Client: One glutamine on a strand of my target is touched by all three binding loops of my nanobody. The target is an SRPBCC domain-containing protein from Streptomyces.

Target sequence: MAVLQLLIRLPRPMGQVWPSLSTAEGLAAWLTPVDVLQPRLDGMVTLGELGTGRVTAWDVDRIAEYTVAGGGRLRFHLEPDGESGTLLRFTLDTDDSDDSDDESATEQRWSSRFDRLTELLAE

Starting nanobody: QVKLEESGGGLVQAGGSLRLSCAASGRTNSIYSMGWFRQTPGKERELVAAINYFDGSTHYADSVKGRFTISRDNAKSTVYLQMNSLKPEDTAVYYCAARRSLNGKLYWGPGTQVTVSS

Consultant: That is the target's Gln5, numbering each chain sequentially rather than by an antibody scheme. The site combines strand residues, including Val3 to Arg9, with helical ones from Glu107 to Thr118. All structures and outcomes here come from computation, not from experiment.

Client: The first round puts leucine in place of Arg100 in CDR3, which only grazes the target's Leu6, Glu107 and Asp115. What does that do to the interaction?

Consultant: It is predicted to tighten it greatly, making this the current lead. Leucine itself only brushes Leu6, but the binder's Tyr32 now packs against Leu6 and its Leu102 against Val3, while its Asn29 loses a hydrogen bond to Thr118. Removing a bulky charge with no firm partner may let the neighbours settle.

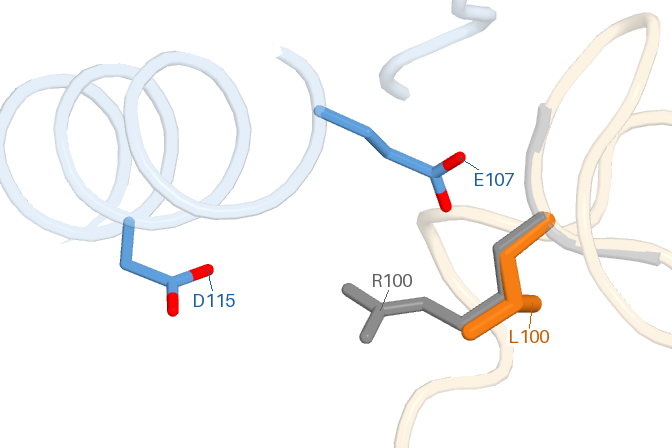
Leucine in place of Arg100 near the target's Glu107 and Asp115, with the old side chain gray, the new one orange and target residues blue. The close-ups each come from a single predicted structure, whose polar contacts are dashed; the text goes by what most predictions agree on, which may be fewer bonds.

Client: Ser30 in CDR1 lightly touches the target's Leu7 and Ile8. With isoleucine in place of Ser30, is binding tightened or loosened?

Consultant: Much loosened, by the look of the prediction. Isoleucine packs against Ile8 and the Thr118 bond returns, but the new contacts with Leu6 and Val3 go. Branching next to the backbone may fit this loop poorly.

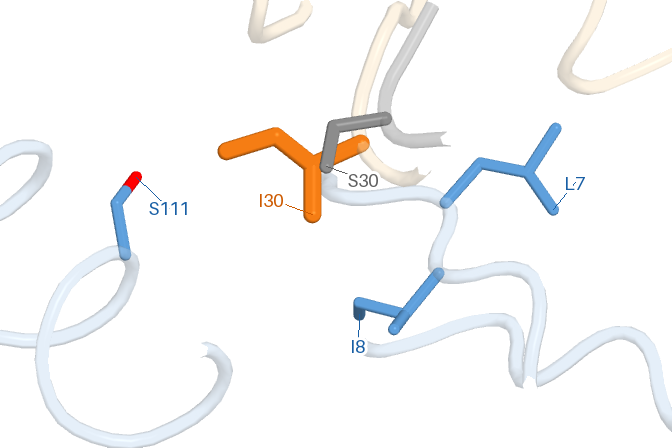
Isoleucine in place of Ser30, with the target's Leu7, Ile8 and Ser111.

Client: The binder's Leu102 lies against Val3 and Gln5, and its backbone hydrogen-bonds to that of Gln5. Does valine in place of Leu102 improve complementarity?

Consultant: No, predicted binding worsens. Valine keeps the Gln5 contacts but loses Val3, and Tyr32 leaves Leu6. It is probably too short to follow the strand.

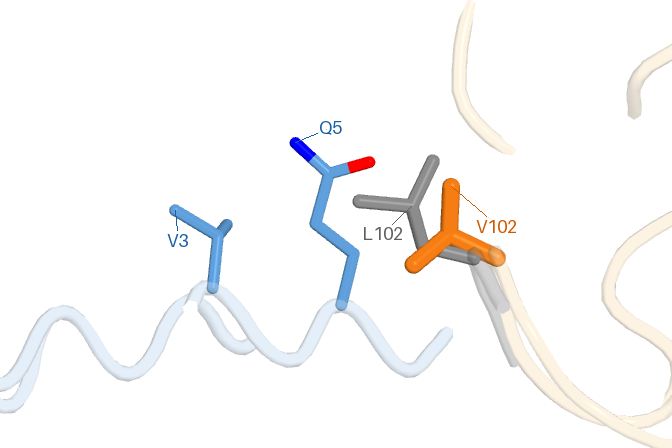
Valine in place of Leu102, with the target's Val3 and Gln5.

Client: Asn29 in CDR1 bonds to the backbone of the target's Arg9 through both its backbone and its side chain. True or false: aspartate in place of Asn29 would outperform the current lead.

Consultant: False, it is expected to underperform badly. No reliable pose emerges, so there are no contacts to read. Aspartate may look suited to an arginine, but it lacks the amide hydrogen bond donor that the Arg9 backbone probably needs.

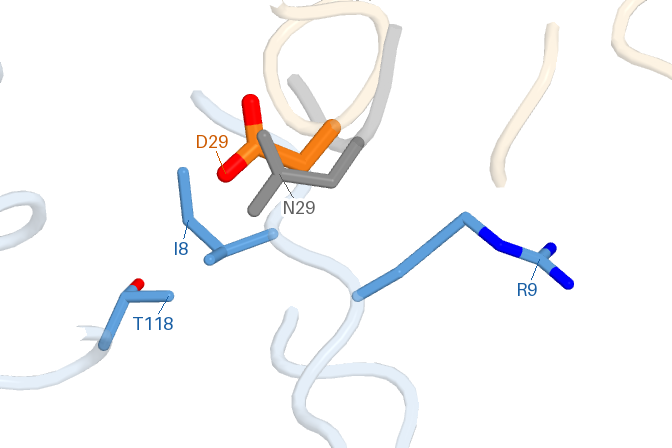
Aspartate in place of Asn29, laid onto the earlier design's pose, with the target's Ile8, Arg9 and Thr118.

Client: Back to Ser30 and its faint contact with Leu7 and Ile8. Say what phenylalanine in place of Ser30 does.

Consultant: It tightens the modelled interaction and joins Leu100 in the current lead. The ring packs against the target's Ile8, Phe114 and Asp115, apparently bridging strand and helix where serine falls short. The gain comes even though the binder's Arg72 now sits near the like charge of Arg9.

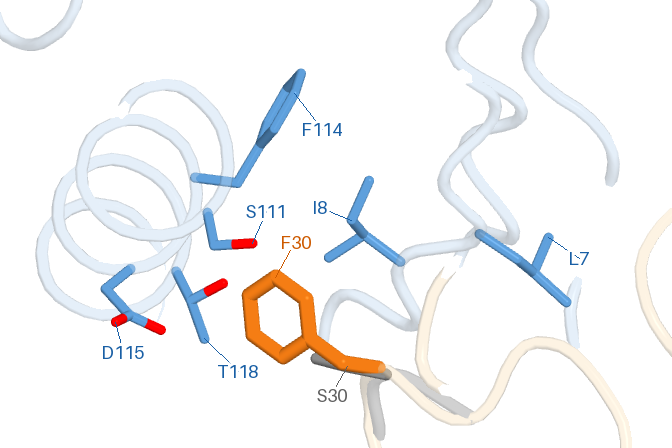
Phenylalanine in place of Ser30, with the target's Ile8, Phe114 and Asp115.

Client: Given those ring contacts, does leucine in place of Phe30 tighten or loosen binding?

Consultant: It loosens it, as computed. Leucine touches Ile8 and Ser111 but misses Phe114 and Asp115, and the binder's Phe54 in CDR2 loses Leu6. Hydrophobicity without the reach seems insufficient.

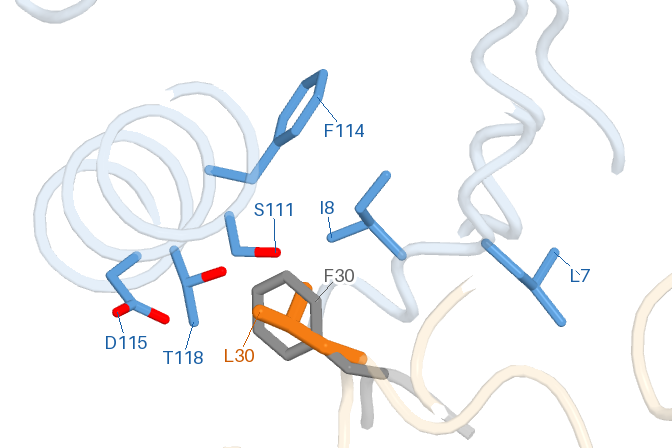
Leucine in place of Phe30, with the target's Ile8, Ser111, Phe114 and Asp115.

Client: Ser101 in CDR3 rests against the target's Glu107 and hydrogen-bonds to it. Is the fit better with aspartate in place of Ser101?

Consultant: No, predicted binding is far worse, and the complex has no trustworthy pose. A hydroxyl can donate a hydrogen bond to glutamate, whereas another carboxylate would likely repel it.

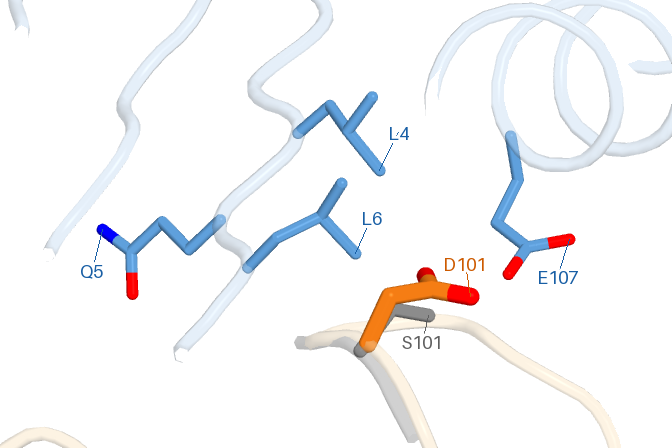
Aspartate in place of Ser101, with the target's Gln5, Leu6 and Glu107.

Client: Asn29 now packs against Arg9 as well as bonding to its backbone. True or false: threonine in place of Asn29 would beat the current lead.

Consultant: False, it is predicted to fall far behind. Only the bond between the backbones survives, and Tyr32 loses Leu6. Threonine is neutral, so charge is not the whole story at this position; asparagine's length and amide both seem to matter.

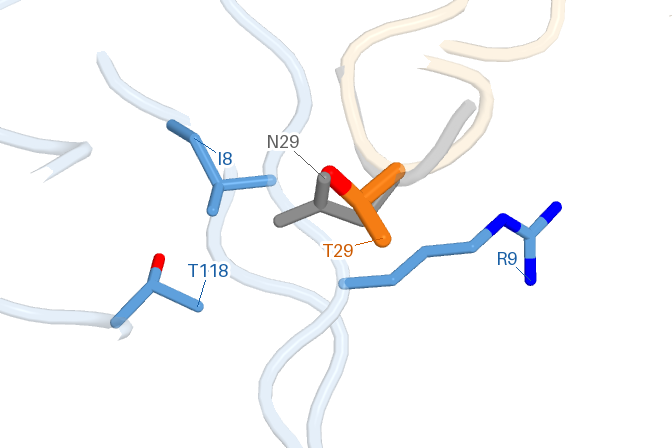
Threonine in place of Asn29, with the target's Ile8, Arg9 and Thr118.

Client: Arg27 in CDR1 forms a salt bridge with the target's Asp115. What does asparagine in place of Arg27 do?

Consultant: It loosens the predicted interaction considerably. Asparagine finds no lasting contact, and the Asn29 side chain loses its bond to Arg9. Arginine's length and charge presumably anchor the loop to the helix.

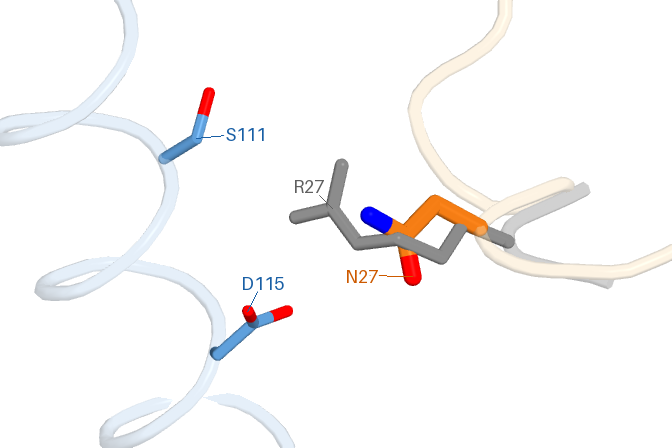
Asparagine in place of Arg27, with the target's Ser111 and Asp115.

Client: Phe30 sits against Ile8, Phe114 and Asp115. With tyrosine in place of Phe30, is binding tighter or looser?

Consultant: Seemingly neither, in the model, so phenylalanine stays. Tyrosine keeps Ile8 and Phe114, and hydrogen-bonds to the Asp115 side chain and the backbones of Ser111 and Asp115. Meanwhile the Asn29 side chain loses its Arg9 bond, so gains and losses may cancel.

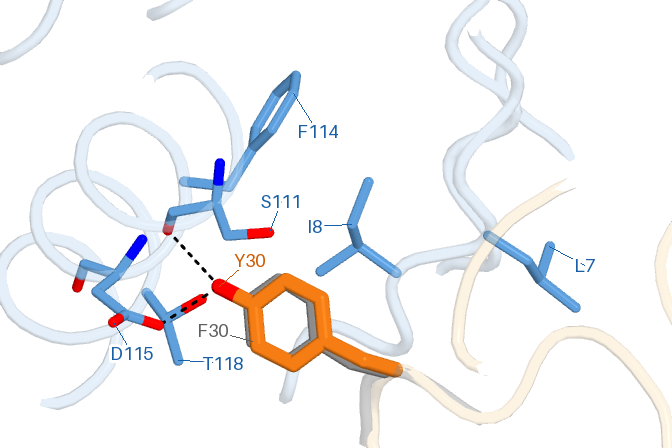
Tyrosine in place of Phe30, with the target's Ile8, Ser111, Phe114 and Asp115.

Client: Against those same partners, does methionine in place of Phe30 improve complementarity?

Consultant: No, computed binding worsens. Methionine reaches them all, plus Ser111, and Arg27 gains contacts along the helix. But Tyr32 loses Leu6, and Phe54 loses Gln5 and Leu6. Perhaps the binder trades its hold on the strand for the helix.

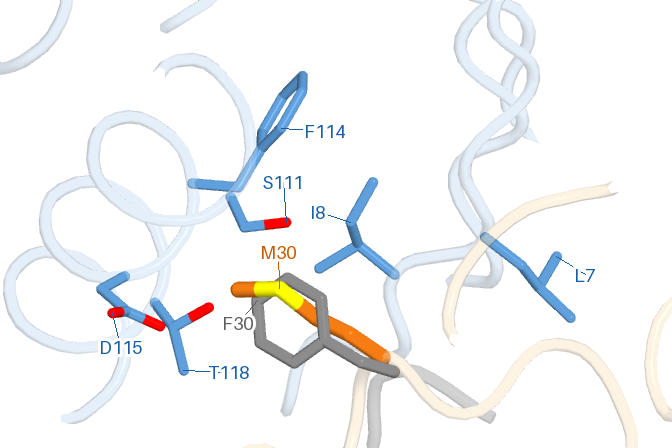
Methionine in place of Phe30, with the target's Ile8, Ser111, Phe114 and Asp115.

Client: True or false: arginine in place of Phe30, in that space between Ile8 and the helix, would outperform the current lead.

Consultant: False, the two are predicted to roughly tie, and Phe30 remains. Arginine packs against Ile8 and Ser111, hydrogen-bonds to Ser111 and forms a salt bridge with Asp115. Those polar links plausibly make up for losing Phe114.

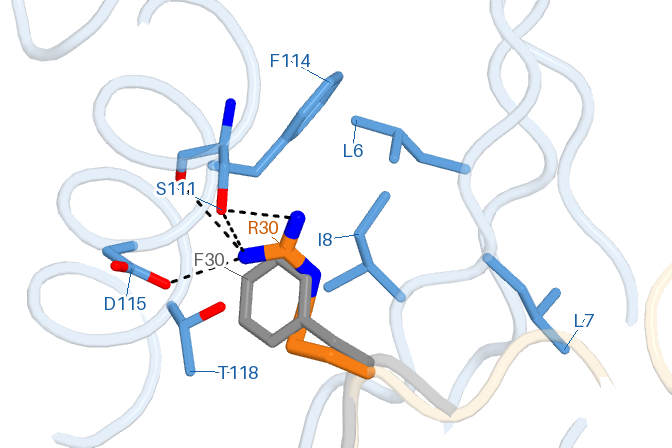
Arginine in place of Phe30, with the target's Ile8, Ser111, Phe114 and Asp115.

Client: Tyr32 in CDR1 hydrogen-bonds to the target's Gln5 and packs against Gln5 and Leu6. Say what glycine in place of Tyr32 does.

Consultant: It greatly weakens the modelled interaction. Glycine holds no steady contact, and Ser101 stops packing against Glu107. Phe30 picks up Ser111 and Phe54 picks up Leu7, but these apparently cannot replace the ring and its hydroxyl.

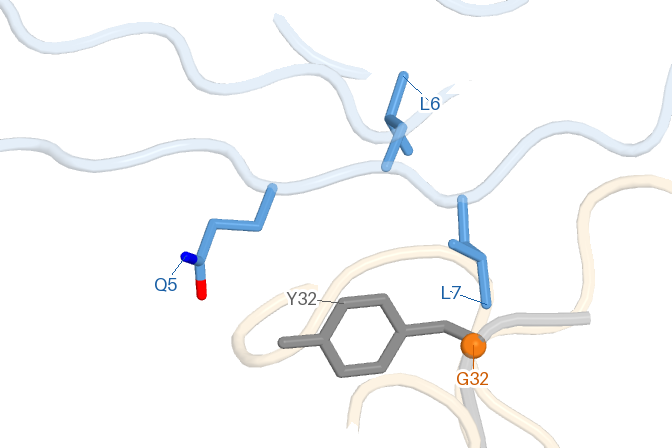
Glycine in place of Tyr32, with the target's Gln5, Leu6 and Leu7.

Client: At the same spot over Gln5 and Leu6, does phenylalanine in place of Tyr32 tighten or loosen binding?

Consultant: It looks loosened in the prediction, though less than with glycine. The packing stays and only the hydrogen bond to Gln5 goes, which suggests the hydroxyl contributes in its own right.

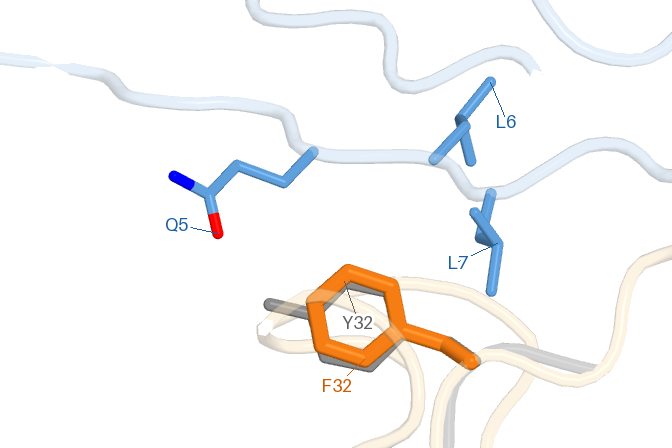
Phenylalanine in place of Tyr32, with the target's Gln5, Leu6 and Leu7.

Client: Does proline in place of Tyr32 complement Gln5 and Leu6 better?

Consultant: No, expected binding drops sharply. Proline makes no stable contact. Asn29 gives up its side-chain hold on Arg9 and bonds to Asp115, while Phe30 swaps Asp115 for Leu6 and Ser111. Besides removing the aromatic ring, proline probably distorts the loop.

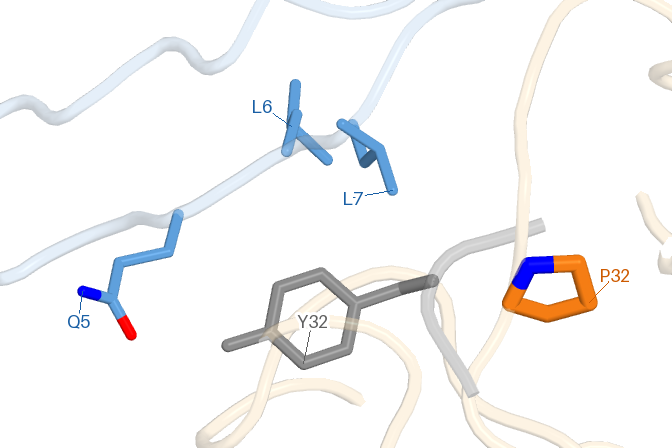
Proline in place of Tyr32, with the target's Gln5, Leu6 and Leu7.

Client: In the current lead, Leu102 packs against Gln5 and pairs with its backbone. True or false: asparagine in place of Leu102 would do better.

Consultant: True, it is predicted to outperform it, and it becomes the current lead alongside Phe30 and Leu100. Asparagine keeps the backbone pairing, packs against Leu4 and Gln5, and hydrogen-bonds to the backbones of Val3 and Gln5, though Tyr32 loses Leu6. With leucine's reach and a polar tip, it seems to satisfy the strand's exposed backbone.

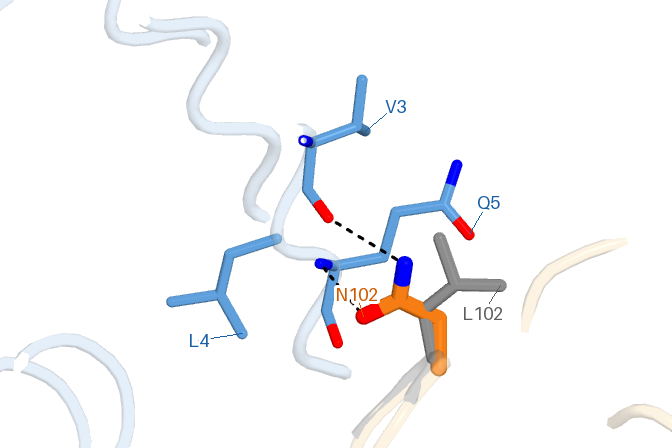
Asparagine in place of Leu102, with the target's Val3, Leu4 and Gln5.

Client: Tyr32 still lies against Gln5 and hydrogen-bonds to it. What does serine in place of Tyr32 do to the interaction?

Consultant: It is predicted to loosen it severely, leaving no dependable pose. A hydroxyl probably helps here only when a ring carries it out to Gln5.

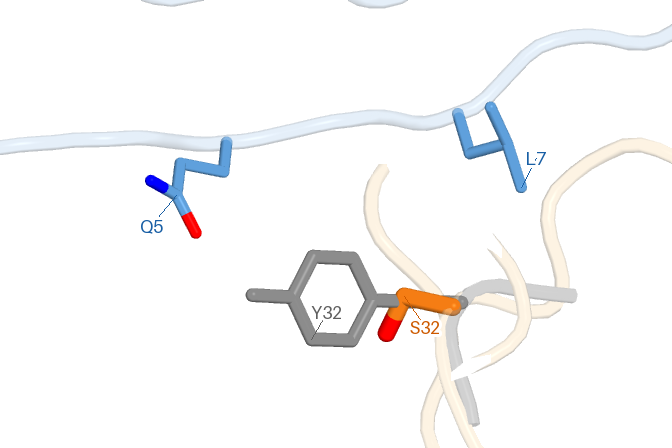
Serine in place of Tyr32, laid onto the earlier design's pose, with the target's Gln5 and Leu7.

Client: Which design is best overall?

Consultant: The one with three mutations: leucine in place of Arg100, phenylalanine in place of Ser30 and asparagine in place of Leu102. It is predicted to bind far better than the start, with a confidently modelled interface.

Final nanobody: QVKLEESGGGLVQAGGSLRLSCAASGRTNFIYSMGWFRQTPGKERELVAAINYFDGSTHYADSVKGRFTISRDNAKSTVYLQMNSLKPEDTAVYYCAARLSNNGKLYWGPGTQVTVSS

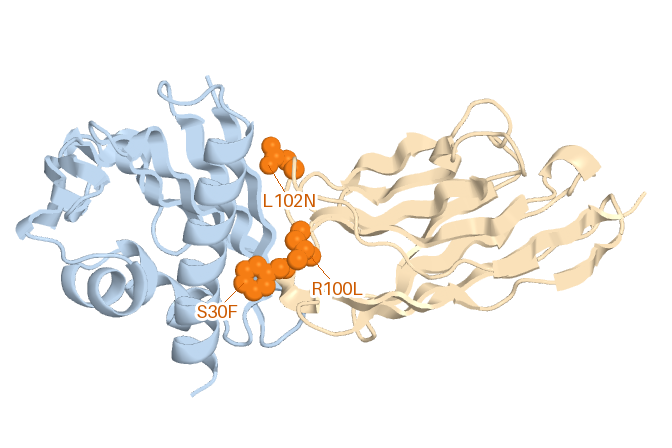
The whole final complex, with the target pale blue, the binder pale orange and the side chains that differ from the start as orange spheres.

Client: So what does this target want from a binder?

Consultant: The predictions favor gripping strand and helix together. On the strand, they favor asparagines at binder positions 29 and 102, bonding to the target's backbone at Arg9 and at Val3 and Gln5, and tyrosine at 32, offering Gln5 both ring and hydroxyl. Phe54 also contacts Gln5, Leu6 and Arg89, but no mutation tests it.

On the helical side, they favor arginine at 27 for Asp115 and serine at 101 for Glu107. Position 30 needs to span from Ile8 to the helix, with phenylalanine, tyrosine and arginine doing about equally well. At 100, leucine is preferred to arginine despite making little contact.

They argue against aspartate at 29 or 101, shorter side chains at 27, 29 or 102, isoleucine, leucine or methionine at 30, and losing either the ring or the hydroxyl at 32.